The target is a bacterial bacteriocin-protection protein: MKSPHKKHFQDREAWRAWLQENHDSAPELWVIYFKKHTKKPTVQYVEAVEEAICFGWIDTKVKTIDAERYMQKYTPRKKNSAWSKLNKERALKMIAQGRMTDAGMAKIEEAKQNGRWDSAYTLNKNVEMPEDLKSALMKDENAWVNFSNFADGYKNDYIRYVVAAKRDDTRQRRIEKVVQRSVNNEKPGMM

Our starting minibinder is: DDDDDDDDDDDDDEELARHFLERLAEEYRESDGKISRQDVLQEFLKNFSPLLSVEQLQDIFNRVF

Here is the predicted structure of the unmutated complex.
Amino acid sequence: MKSPHKKHFQDREAWRAWLQENHDSAPELWVIYFKKHTKKPTVQYVEAVEEAICFGWIDTKVKTIDAERYMQKYTPRKKNSAWSKLNKERALKMIAQGRMTDAGMAKIEEAKQNGRWDSAYTLNKNVEMPEDLKSALMKDENAWVNFSNFADGYKNDYIRYVVAAKRDDTRQRRIEKVVQRSVNNEKPGMM
Amino acid sequence: DDDDDDDDDDDDDEELARHFLERLAEEYRESDGKISRQDVLQEFLKNFSPLLSVEQLQDIFNRVF
Repeated sequence: MKSPHKKHFQDREAWRAWLQENHDSAPELWVIYFKKHTKKPTVQYVEAVEEAICFGWIDTKVKTIDAERYMQKYTPRKKNSAWSKLNKERALKMIAQGRMTDAGMAKIEEAKQNGRWDSAYTLNKNVEMPEDLKSALMKDENAWVNFSNFADGYKNDYIRYVVAAKRDDTRQRRIEKVVQRSVNNEKPGMM
Repeated sequence: DDDDDDDDDDDDDEELARHFLERLAEEYRESDGKISRQDVLQEFLKNFSPLLSVEQLQDIFNRVF
């Protein structure tokens, strides 16, 4: 196609209407967003990604246009493309809300048949428990029991939080925080 | 004197990245452990690596997460 393929949408329903008419014929579209400070109506990012999934499309990298605008490229999902765990959860939400279309379901079924859907569940790999964190958790009976009973994703998030610290003093503070939250049977949150 | 020394140079891109990340953080919380912080970081870097350096994005991530 010869003209620029970019459009602005003031809300999710305008974007959905475009997808409904164009998802099976257009090769791509750059969705233009107004930045927060402009206060201009624009479809929100999460809404735009959700509607794209409903029609078998996927978001890619973001690009700045100017001081007021940025854009994100959306394309049809390619055969055998990997499914992120995040996009799987988005798809399940859209099914539950009744927004998913036959086009989106077809991409999900394709991913189920080629193993990409099920392998998305396995992307959250266990990490090794570092000895300093383990020792600290085991000093408190409640912390160790509670931590040991967290789902694997929560355990891995705590472990990664500790190991991401580059400085020893930061690492020790993070260990203490994980221990205290584990004492209180608290799952990882916004840390 | 002006207290906002260099904020305007990268402020829009950093604010956009923070806004994006806050929406991802909501999805993370709603997932109830089905999505990890690593999944969120990978999505965040995928979308914003052309605009900001990996170091800048990791700093923003650590302030939100």

The site spans helices, strands and loops of the target, mixing greasy and aromatic side chains (Tyr45, Val62, Tyr70, Leu86) with charged ones (Lys36, Glu89, Arg90, Asp157). The structures here are modelled, so take every binding effect as computed rather than measured. Each mutant is made from, and judged against, the best binder so far, which we call the incumbent.

We begin with p.Arg37Lys, in the binder's second helix. The starting design cannot be placed reliably on the target, so Arg37 has no partners we can name. Does the substitution cost us anything in binding?

Prediction: No, it gains a great deal, and the mutant becomes the incumbent. Lys37 lies against target Asp157, hydrogen-bonds to it through its own main chain, and also bonds to the backbone of target Gly189. Arginine is positive too, so the advantage presumably comes from lysine's slimmer shape.

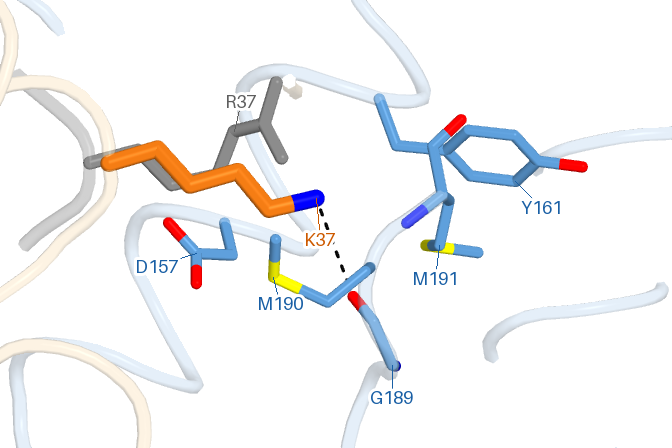
The p.Arg37Lys site, with the old side chain in gray, the new one in orange, and target residues including Asp157 and Gly189 in blue. Dashes in these pictures mark polar contacts in a single prediction; only those that persist from model to model count as bonds in the text.

In the binder's first helix, His19 has no lasting contact with the target. Does the p.His19Glu mutant lose affinity?

Prediction: No, it gains affinity, and we keep it. Glu19 rests against target Lys36, while binder Pro50 picks up target Lys61. An acid plausibly suits the positive neighbourhood of a lysine, although no salt bridge appears.

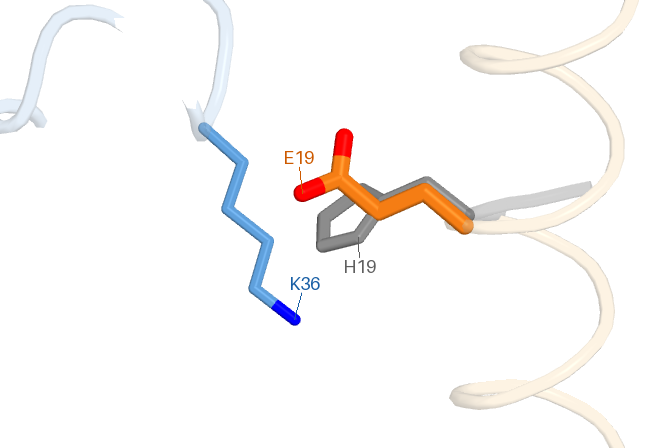
Substitution p.His19Glu beside target Lys36.

A turn earlier, binder Leu16 leans on target Tyr70. What is your best estimate: does p.Leu16Asp strengthen, weaken or preserve binding?

Prediction: It weakens binding, so Leu16 stays. Asp16 meets target Lys35 and Lys36, hydrogen-bonding to the latter's backbone. Meanwhile binder Glu19 leaves target Lys36, binder Ser36 leaves target Asn156, and binder Asn47 loses its backbone bond with target Val62. The new polar contacts apparently cannot repay these losses and the removal of a leucine from an aromatic surface.

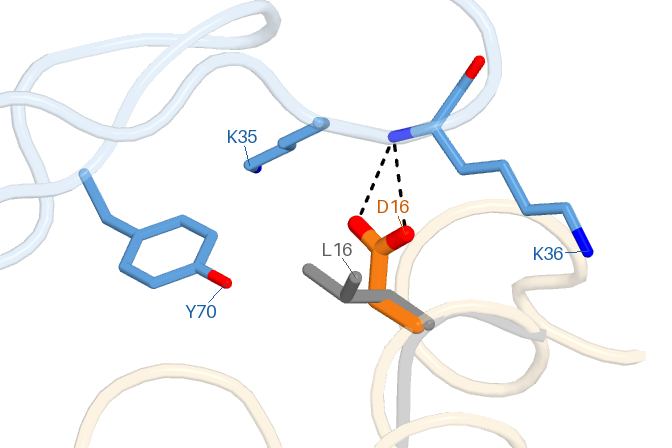
Substitution p.Leu16Asp with target Lys35, Lys36 and Tyr70, the old binder superimposed on the new pose.

Glu27, in the same binder helix, touches target Val46 and forms a salt bridge with target Arg90, but also sits near the like charge of target Glu50. In what direction, if any, would p.Glu27Leu move binding?

Prediction: Steeply downward, and the incumbent stands. Leu27 retains only the contact with target Val46. The salt bridge seems to be worth much more than any relief from repulsion.

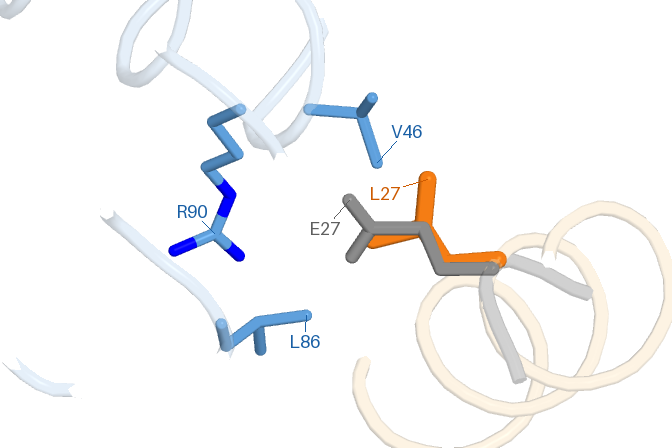
Substitution p.Glu27Leu among target Val46, Leu86 and Arg90.

On the binder's second helix, Glu43 also pairs with target Arg90, lying against target Leu86 and near the acidic target Asp59. What verdict describes the binding consequence of p.Glu43Leu?

Prediction: Decline. We keep Glu43. Leucine still reaches target Leu86, and binder Asn47 gains a hydrogen bond to target Asp59, but the salt bridge goes, as does the bond from binder Arg23 to target Gln44. We can infer that target Arg90, whose guanidinium can serve more than one partner, favors having both glutamates.

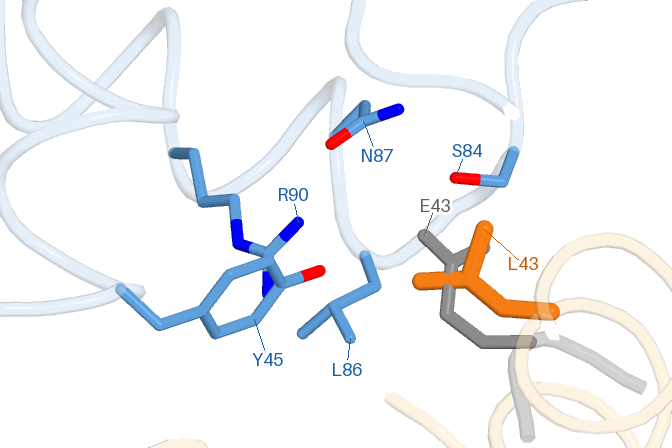
Substitution p.Glu43Leu near target Tyr45, Leu86 and Arg90.

Back on the first helix, binder Phe20 nestles against target Tyr45, Val62 and Tyr70. Does p.Phe20Ile cost us any binding?

Prediction: No, it gains binding and gives us a new incumbent. Ile20 holds both tyrosines and lets go of the valine. The contacts alone do not explain the gain; perhaps a compact, branched side chain fits here more easily than a ring.

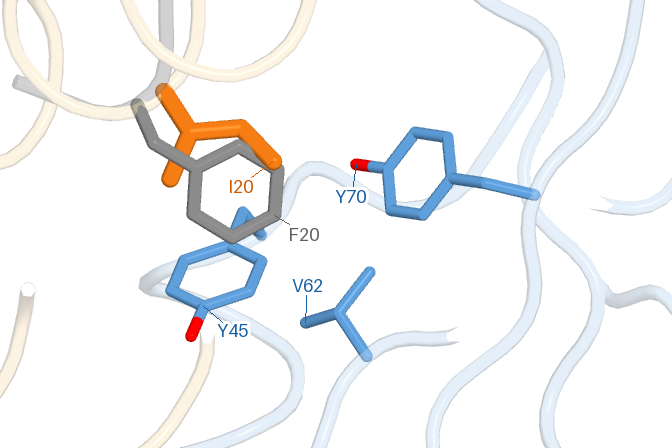
Substitution p.Phe20Ile with target Tyr45, Val62 and Tyr70.

In the loop joining those two helices, binder Lys34 lies along target Glu89. Does the p.Lys34Leu mutant lose affinity?

Prediction: Yes, much affinity is lost, and we set the mutant aside. The binder shifts on the target, and Leu34 makes a main-chain hydrogen bond to target Lys85 in place of the old contact. Removing a positive charge from beside a glutamate is the likely cause.

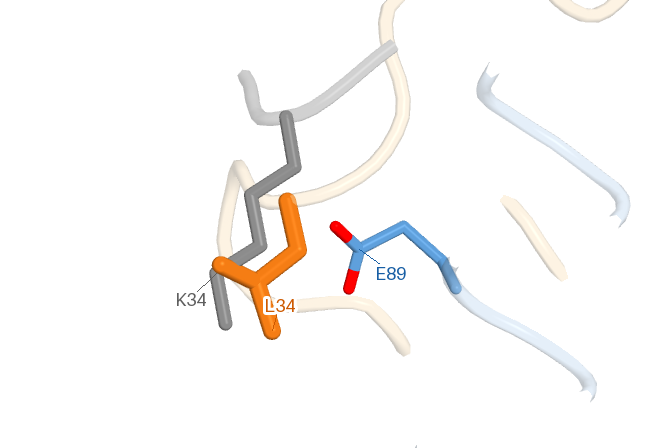
Substitution p.Lys34Leu beside target Glu89.

Phe61, on the binder's third helix, has no regular partner on the target. Would you estimate that p.Phe61Trp strengthens, weakens or preserves binding?

Prediction: It roughly preserves binding and is not adopted. Trp61 finds no consistent partner either, which probably explains the result. A salt bridge appears between binder Glu15 and target Lys35, without evident benefit.

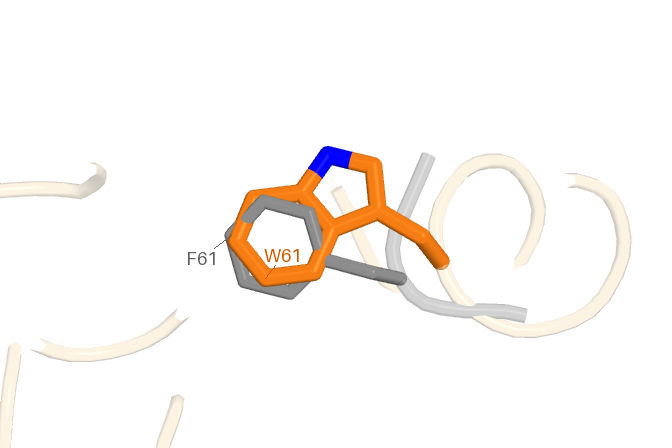
Substitution p.Phe61Trp, with no target residue near enough to draw.

Binder Leu51, in the second helix, grazes target Val62 and Lys63. Which way, if any, would p.Leu51Gln move binding?

Prediction: It stays about where it is, and we retain Leu51. Gln51 hydrogen-bonds to the backbone of target Val62. A polar group gives up water to make such a bond, so the exchange may simply break even.

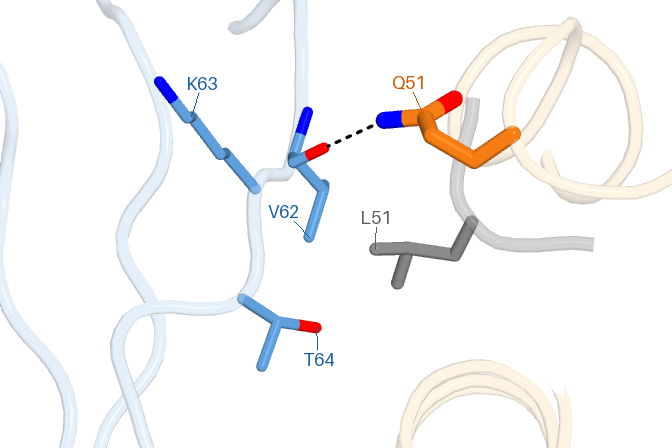
Substitution p.Leu51Gln alongside target Val62, Lys63 and Thr64.

On the same helix, binder Gln42 only brushes target Ser84. What is the binding consequence of p.Gln42Trp?

Prediction: None, or nearly so, and the incumbent remains. Trp42 settles against nothing on the target, and added bulk presumably earns little without a surface to cover.

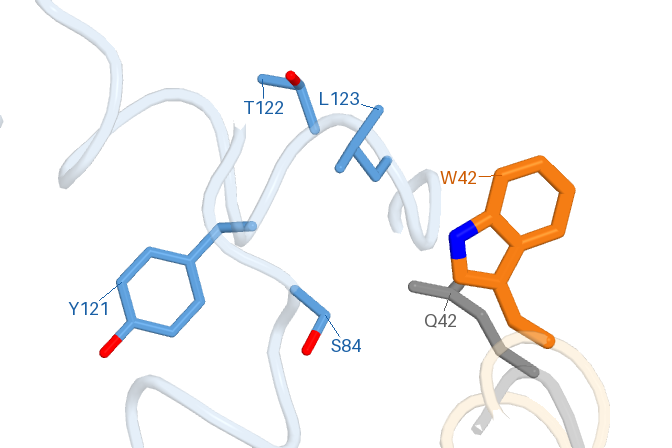
Substitution p.Gln42Trp near target Ser84, Thr122 and Leu123.

Now take p.Gln38Glu, p.Asp39Lys and p.Phe48Tyr together, all in the binder's second helix. The old residues touch target Arg160, Lys85 and Val62, respectively. Does this combination cost us anything in binding?

Prediction: Yes, the loss is large, and we keep none of them. The binder no longer has a dependable placement, so there are no new contacts to read. Repulsion between binder Lys39 and target Lys85 is one suspect, but we cannot separate the three substitutions.

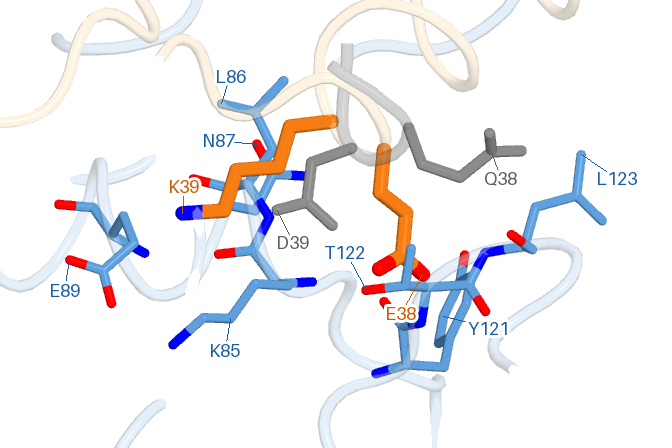
Substitutions p.Gln38Glu and p.Asp39Lys near target Lys85, Glu89 and Thr122, the mutant overlaid on the earlier design's pose.

Return to binder Ile20, seated against target Tyr45 and Tyr70. Does the p.Ile20Tyr mutant lose affinity?

Prediction: Yes, affinity is lost, so Ile20 stays. Tyr20 touches and hydrogen-bonds to target Tyr45 but gives up target Tyr70. Both phenylalanine and tyrosine trail isoleucine, suggesting that this spot suits a smaller aliphatic group.

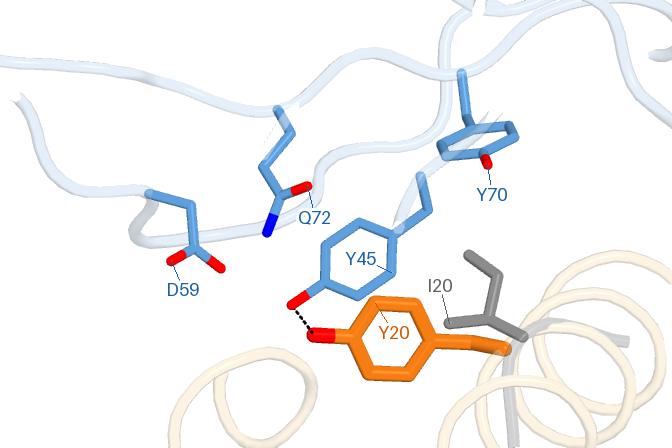
Substitution p.Ile20Tyr among target Tyr45, Asp59, Tyr70 and Gln72.

Consider p.Glu19Asp, p.Lys34Arg and p.Lys46Arg, each conserving charge. Binder Glu19 touches target Lys36 and bonds to its backbone, binder Lys34 rests on target Glu89, and binder Lys46, in the second helix, skims target Ile58, Asp59 and Lys61. By your estimate, does the trio strengthen, weaken or preserve binding?

Prediction: It strengthens binding, and all three enter the incumbent. Arg34 adds a salt bridge to its contact with target Glu89. Asp19 still touches target Lys36, without the hydrogen bond, and Arg46 only just reaches target Asp59, Lys61 and Asn87. The bridge is an attractive explanation, but no mutant isolates it.

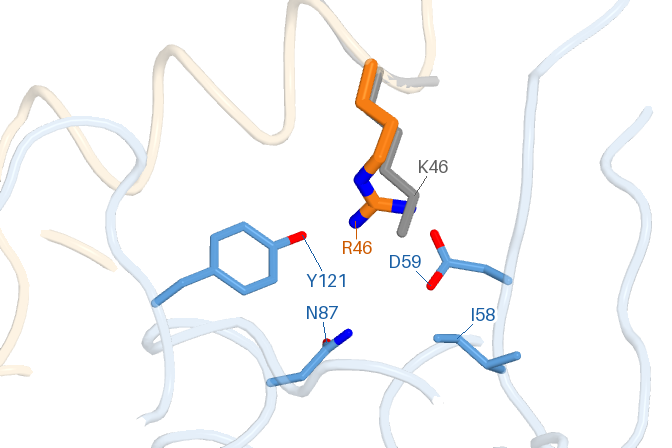
Substitution p.Lys46Arg with target Ile58, Asp59, Asn87 and Tyr121.

Asp10, in the binder's acidic opening stretch, has no persistent target contact. In what direction, if any, would p.Asp10Ile move binding?

Prediction: In no clear direction, and we leave Asp10 alone. Ile10 is equally unengaged, probably because the position lies outside the interface. Elsewhere, binder Gln42 comes to rest on target Thr122.

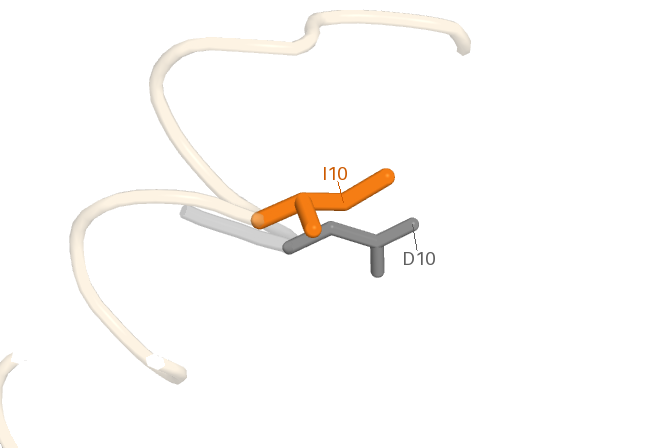
Substitution p.Asp10Ile, with no target residue within drawing distance.

From the first helix, binder Arg23 hydrogen-bonds to target Gln44. Can you give the binding consequence of p.Arg23Ala?

Prediction: Negligible. The incumbent keeps Arg23. Alanine loses the bond and lightly brushes target Val46, while binder Gln38 gains contact with target Asn124. Either the bond is worth little or the new contact compensates.

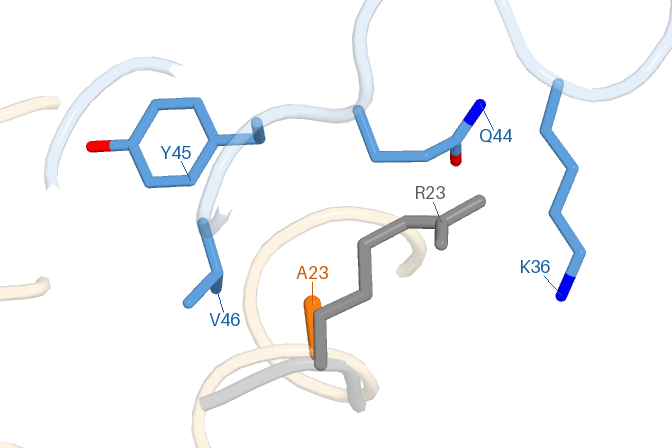
Substitution p.Arg23Ala near target Gln44, Tyr45 and Val46.

Now combine p.Leu24His, p.Ser36Thr and p.Leu51Gln. Binder Leu24, in the first helix, grazes target Tyr45, Val46 and Arg90; binder Ser36, in the loop, sits on target Gly153; and binder Leu51 by now lies against target Val62 and Lys63. Do these cost us any binding?

Prediction: Yes, a great deal, and the incumbent stands. His24 presses against target Tyr45 and Leu86 and hydrogen-bonds to target Arg90, while Thr36 and Gln51 make only glancing contacts. Binder Glu27, Glu43 and Arg46 gain partners, but binder Asp19 leaves target Lys36, binder Tyr28 leaves target Met190, and binder Lys37 loses its main-chain bond to target Asp157. Since p.Leu51Gln alone is neutral in an earlier background, suspicion leans toward the other two, without singling out either.

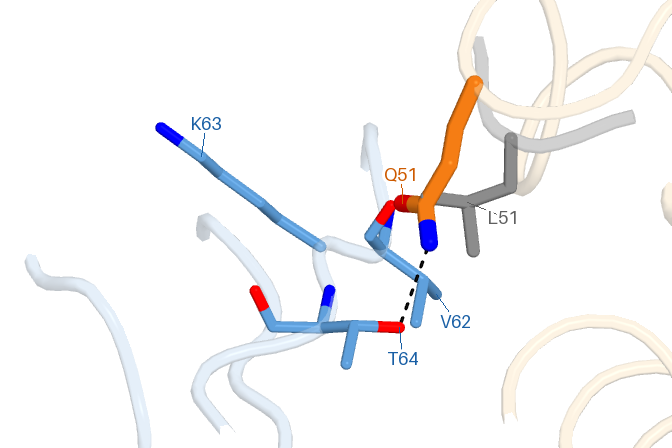
Substitution p.Leu51Gln in this triple mutant, beside target Val62, Lys63 and Thr64.

Take p.Glu15Asp, p.Asp19Glu and p.Phe61Trp together. Binder Asp19 touches target Lys36, whereas binder Glu15, a turn earlier, and Phe61 have no stable partners. Does this mutant lose affinity?

Prediction: No, affinity is about preserved, and the incumbent is unchanged. The binder repositions: Asp15 forms a salt bridge with target Lys35, Glu19 touches target Lys35 and Lys36 and bonds to the latter's backbone, and Trp61 reaches target Met190. Binder Asp12 and Leu16 also gain contacts. However, binder Gln42 leaves target Leu123, and binder Asn47 loses its bonds to target Asp59 and Val62. Gains and losses appear to cancel.

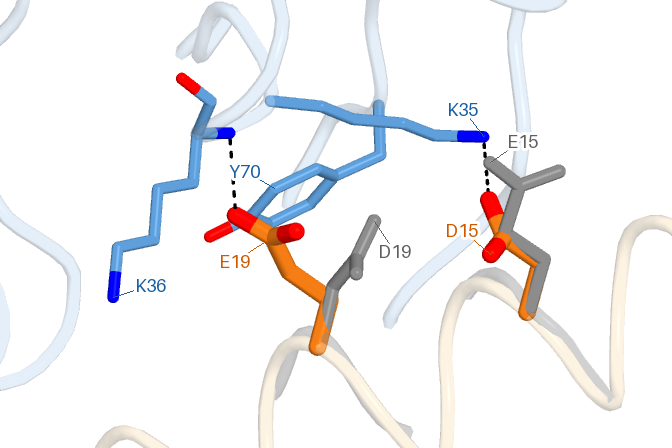
Substitutions p.Asp19Glu and p.Glu15Asp with target Lys35, Lys36 and Tyr70, the old binder superimposed on the new pose.

The best design overall carries p.His19Asp, p.Phe20Ile, p.Lys34Arg, p.Arg37Lys and p.Lys46Arg. Its interface is modelled with confidence, and it is predicted to bind far better than the start: DDDDDDDDDDDDDEELARDILERLAEEYRESDGRISKQDVLQEFLRNFSPLLSVEQLQDIFNRVF

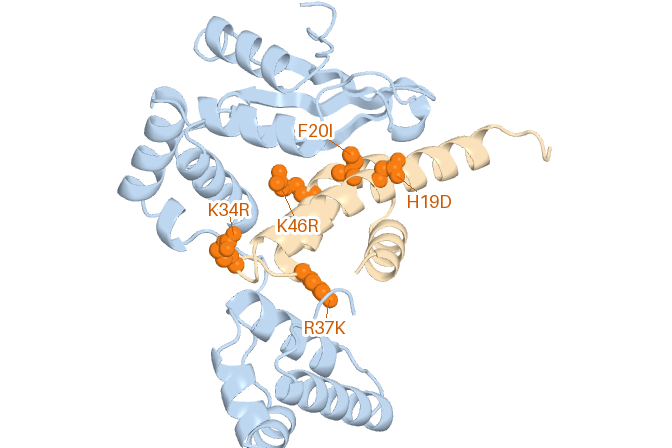
The whole final complex, with the target pale blue, the binder pale orange, and side chains that differ from the start as orange spheres.

So what does this target want from a binder? The predictions favor well-placed charges: lysine at binder position 37 against target Asp157, glutamates at 27 and 43 sharing target Arg90, a positive side chain at 34 beside target Glu89, and an acid at 19 near target Lys36. On the target's tyrosines they favor aliphatic groups, with leucine at binder position 16 and isoleucine at 20.

They disfavor replacing the charges at binder positions 27, 34 or 43 with leucine, putting aspartate at 16, or putting an aromatic ring at 20. The combinations tried at 38, 39 and 48 and at 24, 36 and 51 are disfavored as sets. The single substitutions at 10, 23, 42, 51 and 61 change little, and throughout, a new hydrogen bond is no guarantee of better predicted binding.